Student: The site on this YbjN domain-containing protein from Oscillatoriophycideae is mostly polar, with aspartate-rich loops beside strands and a stretch of helix. How does a nanobody compete with water for such a surface?

The target sequence is: MAEAFDRLTIGMTEKILGYVSSSYKEIGNRTYVFVIDDVKVLLVNNGSSLQFRANFNGDHSLSKANEWNETKRFTRCYVESDGSIVLEADYSFDGGFTIENLVNFLEIFKVSLQTFCSEVL

The starting nanobody is: DVQLVESGGGLVQPGGSLRLSCAASESILDLGQMAWYRQGPGEQRELVAVIVSERFKRYADSVKGRFTISRDNAKNMVYLLMSNLRPEDTAVYYCNRYKREPWGQGTQVTVSS

The two are predicted to dock like this:
């Protein structure tokens, strides 16, 4: 039976990132930068939840962003005021988590990111 | 302010090849999507190619199959390999972040017999 946790430590974070990235860097406030397929992704730990976030410059389509949100599970995206687009996913620590849960969460984000690059960008 | 310097242009015969280079003053990975544009005489600047990653690239129809965009994150370089060049490819070529200003000086490519 996998051990369950209610907070994400630095050691756990680095273990999880080690499954998907050959490089990562802590940039303060429990935030990490890592790379998936040459795309920069943030891991943001706010104490009660974990977020993955990827940002893409450009002048992106609101209708494509809406279509993504309407038709895809597990992530959300939105266009910022400067035209850039963000892909995000969040995981609540409420009720506890296992390392396996978070690795699976990251793997789902990775697959979603690949699809996002081909369909929205 | 990021500095992007284009180079590698020149005079080439039709059917020839050139590789353009774009040196960035900061991490290409941090700059996001990178692109090449071109502007021919009396024409508007047009998008040529965009790179999100080595797996995800887009090309203008006019250059698809002839041009290849690539990048080297370790060297902070973006490249455009142009093959089977035609007179219509004559332009000043610019490297920039996709959909961002300002523009650099560019590098002149001239395809002529």
């Amino acid at each position: 039976m996998a051990e369950a946790f209610d907070r994400l430590t630095i050691g756990m974070t680095e273990k999880i990132l080690g499954y998907v990235s050959s490089s990562y860097k802590e940039i303060g406030n429990r935030t990490y930068v890592f790379v998936i397929d040459d795309v920069k992704v943030l891991l943001v730990n706010n104490g009660s939840s974990l977020q993955f976030r990827a940002n893409f410059n450009g002048d992106h389509s609101l209708s494509k962003a809406n279509e993504w949100n309407e038709t895809k599970r597990f992530t959300r995206c939105y266009v910022e005021s400067d035209g850039s687009i963000v892909l995000e996913a969040d995981y609540s620590f409420d009720g506890g988590f296992t390392i396996e849960n978070l690795v699976n969460f990251l793997e789902i984000f990775k697959v979603s990111l690949q699809t996002f690059c081909s369909e929205v960008l | 302010d990021v500095q992007l310097v284009e180079s590698g242009g020149g005079l080439v015969q039709p059917g020839g090849s050139l590789r353009l280079s774009c040196a960035a003053s900061e991490s290409i990975l941090d700059l996001g999507q990178m692109a090449w544009y071109r502007q021919g005489p009396g024409e508007q600047r047009e998008l040529v190619a965009v790179i999100v990653s080595e797996r995800f690239k887009r090309y203008a129809d006019s250059v698809k199959g002839r041009f290849t965009i690539s990048r080297d994150n370790a060297k902070n370089m973006v490249y455009l390999l142009m093959s089977n060049l035609r007179p219509e490819d004559t332009a000043v070529y610019y490297c920039n972040r996709y959909k961002r200003e300002p523009w650099g000086q560019g590098t002149q490519v001239t395809v002529s017999s």

Tutor: Polar groups give up water on binding, so they need well-placed partners in return. Every structure and outcome here is computed, and none comes from measurement. Numbering runs sequentially along each chain, with no antibody scheme.

At the start, the binder's CDR1 meets target residues D38 to K40 and N57. CDR2 spans the target's D37, F56, Q114, C117, S118 and L121, while CDR3 reaches its N57 to D59 and D82. Each variant is compared with the reference, the best design so far.

Student: What does L to F at position 31, in CDR1, do?

Tutor: It brings a large predicted gain, and this variant becomes the reference. Leucine only grazes target N57, whereas phenylalanine rests against it and the two backbones hydrogen-bond. Binder R97 also engages N57 and binder V52 reaches target C117, although binder Q33 and Y98 lose backbone bonds to N57. The flat ring probably helps seat the binder against this loop.

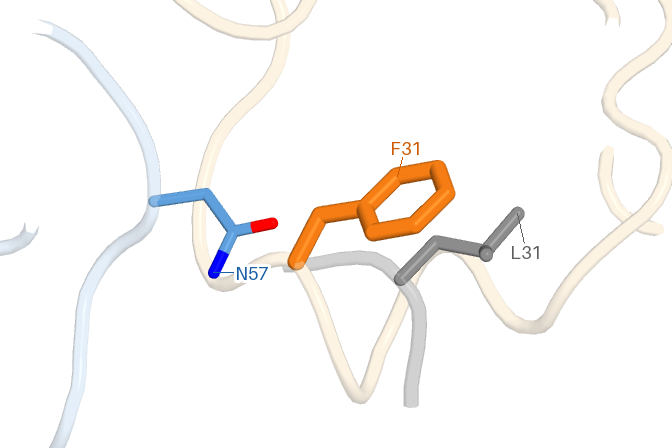
L to F at position 31 beside target N57, with the old side chain gray, the new one orange and target residues blue. Each close-up shows one of several predicted models, with close polar atoms joined by dashes; some don't hold up in repeat predictions, and the text doesn't count them.

Student: And K to H at position 99, in CDR3?

Tutor: Predicted affinity decreases. Either residue only brushes target D59, and binder S53 loses its hydrogen bond to the target's D37 backbone. Giving up a positive charge near an aspartate may matter, but the local contacts do not explain the result.

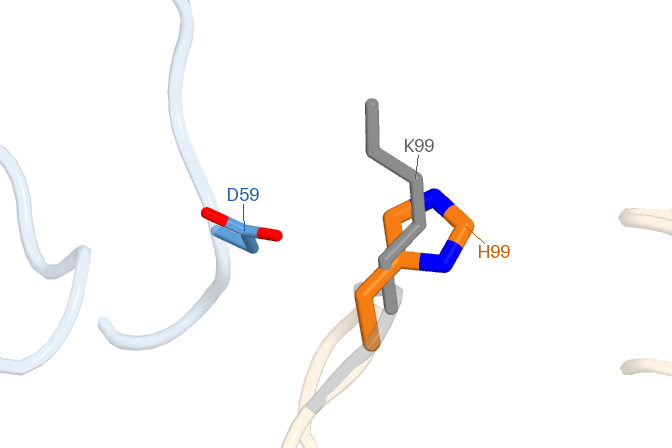
K to H at position 99, with target D59.

Student: How about V to I at position 52, in CDR2?

Tutor: The calculation disfavors it. Isoleucine lies against target C117 and L121 just as valine does, so the contacts give no clear cause. Perhaps this hydrophobic patch has little use for an extra carbon.

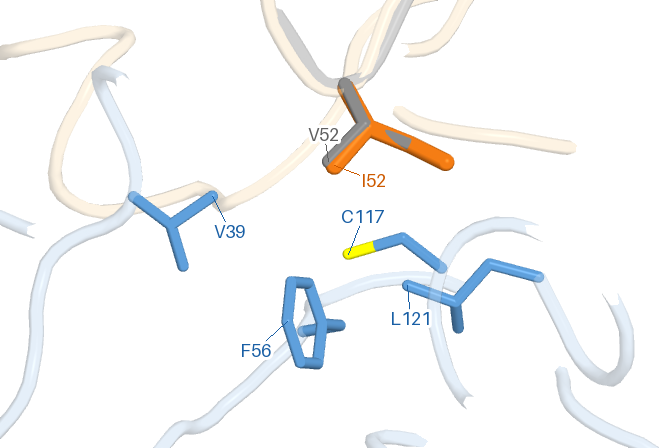
V to I at position 52, with target V39, F56, C117 and L121.

Student: What follows from L to R at position 29, in CDR1?

Tutor: A large predicted loss. Leucine sits against target V39 and K40, but with arginine the complex cannot be modelled reliably. A positive charge would plausibly be unwelcome beside a valine and a lysine.

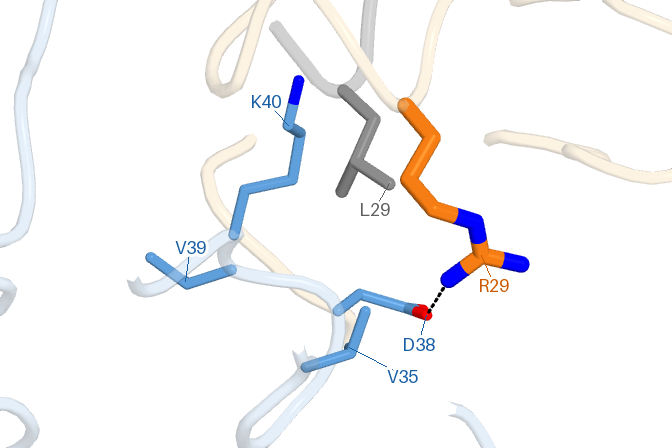
L to R at position 29, with target V35, D38, V39 and K40.

Student: What about R to H at position 100, in CDR3?

Tutor: Predicted affinity falls sharply. Arginine forms a salt bridge with target D82, hydrogen-bonds to S84 and lies along N57 and G58. Histidine keeps no consistent contact, and binder L29, F31 and V52 lose some packing too. Being shorter and mostly neutral, it presumably cannot do arginine's job.

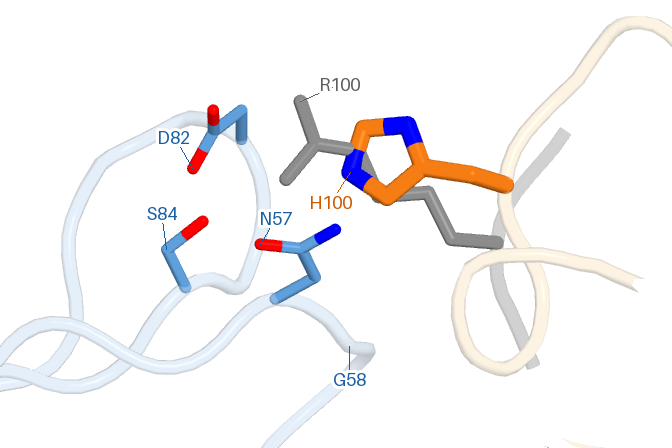
R to H at position 100, with target N57, G58, D82 and S84.

Student: How does D to F at position 30, in CDR1, fare?

Tutor: It is strongly disfavored by the calculation. The salt bridge to target K40 disappears, and the binder settles differently, with the ring against target S23 to K25 and V33 to V35. The backbone bond between binder F31 and target N57 also goes. The new packing apparently cannot repay the loss of the charge pair and the original fit.

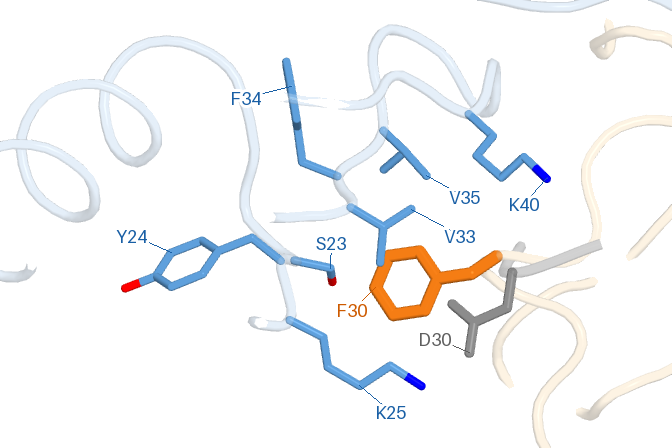
D to F at position 30, with the old binder laid onto the new pose and target S23 to K25, V33 to V35 and K40 drawn.

Student: And G to Q at position 32, also in CDR1?

Tutor: The predicted loss is large. Glycine makes only slight contact with target N55 and F56. Glutamine hydrogen-bonds to the target backbone at K40 and N55, touches K40 and F56, and bonds to N57 through its own backbone. Yet binder L29 leaves target V39 and K40, and binder F31 loses its backbone bond. Fitting in a side chain seems to displace the neighbors, so new bonds alone are a poor guide.

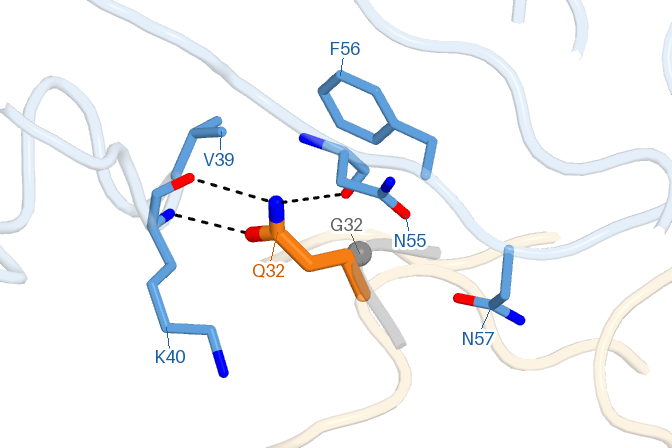
G to Q at position 32, with target V39, K40, N55, F56 and N57.

Student: What happens with R to N at position 100?

Tutor: Predicted affinity decreases greatly. Asparagine finds no lasting partner, so the links to target D82 and S84 vanish. Binder Q33 and Y98 regain backbone bonds to target N57, but binder L29 and F31 lose contacts. A short, neutral amide probably lacks both the reach and the charge needed.

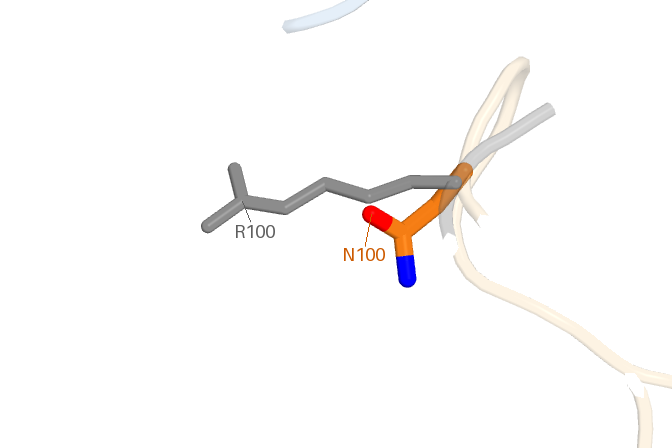
R to N at position 100, with the old binder laid onto the new pose and no target residue close enough to draw.

Student: And R to K at position 55, in CDR2?

Tutor: The calculation favors it, so it joins F31 in the new reference. Lysine keeps the salt bridge to target D37 and also lies against that residue, though binder L29 loses touch with target V39. The slimmer side chain may fit more closely while supplying the same charge.

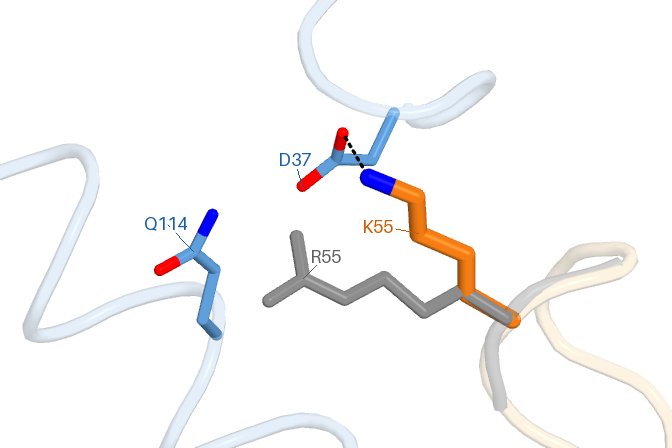
R to K at position 55, with target D37 and Q114.

Student: What does G to L at position 32 give?

Tutor: A steep drop in predicted affinity. Where glycine lightly meets target N55 and F56, leucine leaves no dependable model of the complex. Both a polar and a nonpolar replacement fare badly, which suggests a lack of room or a need for glycine's backbone flexibility.

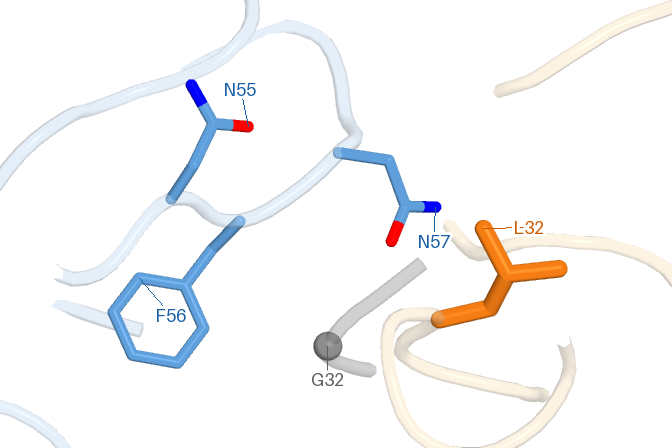
G to L at position 32, with target N55, F56 and N57.

Student: How about Y to L at position 98, in CDR3?

Tutor: That is a predicted loss. Tyrosine rests against target H60, and its backbone hydrogen-bonds to that of D59. Leucine merely skims target N57 to D59, and binder R97 loses its hydrogen bond to N57. The ring's contact with the histidine may hold this part of CDR3 in place.

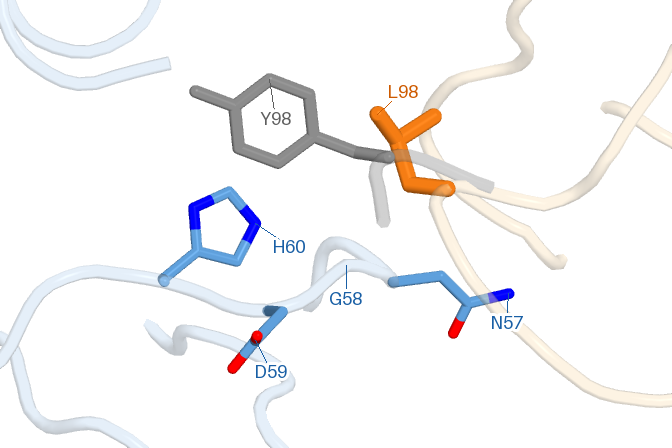
Y to L at position 98, with target N57, G58, D59 and H60.

Student: What of R to E at position 100?

Tutor: The calculation weighs heavily against it. Glutamate only grazes target N57, the links to D82 and S84 are gone, and binder F31 loses its hold on N57. Repulsion from D82 could contribute, but the neutral replacements also fare badly, so the shared cause is more likely the absence of arginine's long, positive side chain.

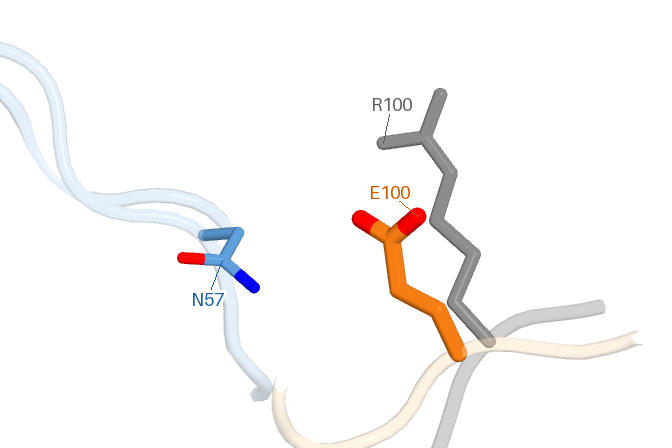
R to E at position 100, with the old binder laid onto the new pose and target N57 drawn.

Student: And R to W at position 58, in CDR2?

Tutor: The outcome is a large predicted loss. Arginine hydrogen-bonds to the backbone of L121, the target's last residue, while tryptophan yields no trustworthy placement of the binder. A bulky, rigid ring may be unable to reach that backbone without crowding it.

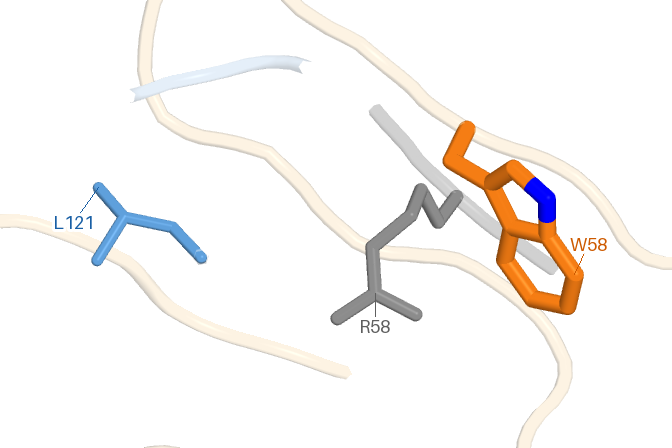
R to W at position 58, with target L121.

Student: What about R to K at position 58?

Tutor: Predicted affinity decreases, though less than with tryptophan. Lysine keeps a hydrogen bond to the target's L121 backbone and adds one to that of S118, so the contacts do not account for the loss. Arginine's flat, branched tip may suit this spot better. The same change is favored at position 55, so its value depends on the surroundings.

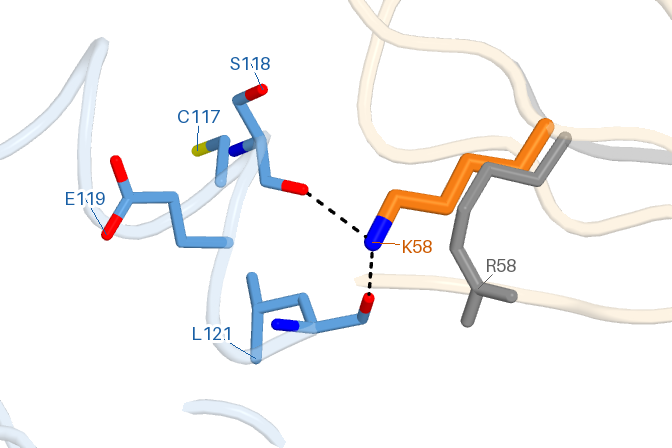
R to K at position 58, with target C117, S118, E119 and L121.

Student: How does S to D at position 53, in CDR2, turn out?

Tutor: It is heavily disfavored by the calculation. Serine hydrogen-bonds to the backbone of target D37, and with aspartate the binding arrangement becomes too uncertain to read. Aspartate cannot donate a bond as the hydroxyl can, and it would probably put negative charge near target D37 and D38.

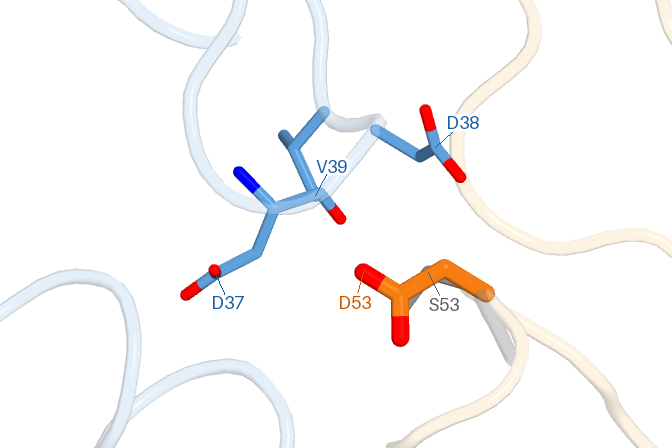
S to D at position 53, with the variant laid onto the earlier design's pose and target D37, D38 and V39 drawn.

Student: And D to N at position 30?

Tutor: Predicted affinity drops substantially. Asparagine still hydrogen-bonds to target K40, but the salt bridge is gone, and binder L29 moves from target K40 to D38. Asparagine is close to aspartate in shape, so this result and the phenylalanine one together point to the negative charge as what matters.

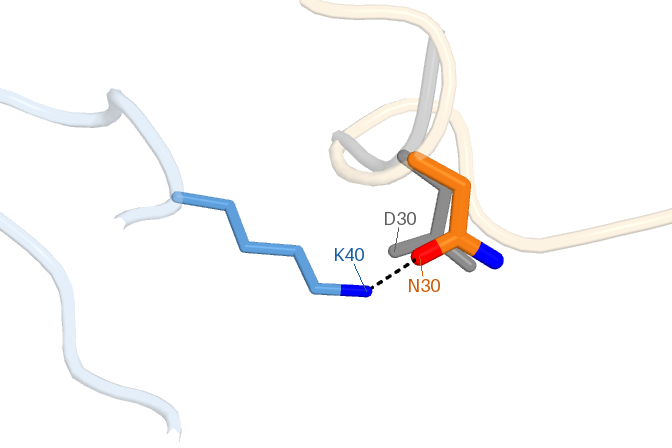
D to N at position 30, with target K40.

Student: Which design is best overall?

Tutor: The one carrying L to F at position 31 and R to K at position 55. It shows a large predicted gain over the start, though its modelled interface is only moderately confident.

Its sequence is: DVQLVESGGGLVQPGGSLRLSCAASESILDFGQMAWYRQGPGEQRELVAVIVSEKFKRYADSVKGRFTISRDNAKNMVYLLMSNLRPEDTAVYYCNRYKREPWGQGTQVTVSS

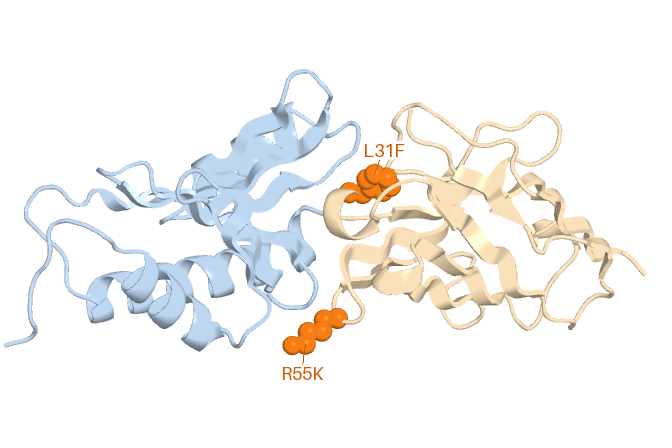
The whole final complex, with the target pale blue, the binder pale orange and the side chains that differ from the start as orange spheres.

Student: So what does this target want from a binder?

Tutor: The predictions favor matched charges: binder D30 against target K40, binder K55 against target D37, and binder R100 reaching target D82 and S84. They favor aromatic rings at binder positions 31 and 98, against target N57 and H60, with backbone hydrogen bonds along that loop. They also prefer leucine at 29, glycine at 32, valine at 52 beside target C117 and L121, and serine at 53 and arginine at 58 bonding to the target backbone. Lysine is preferred to histidine at 99, for unclear reasons. Binder Q33, F56, R71 and R97 also make contact, but no variant tests them.

The predictions argue against removing the charge at 30 or 100, adding bulk at 32, 52 or 58, and placing a positive charge at 29 or a negative one at 53. They also caution against new contacts that come at the expense of the existing fit around target K40 and N57.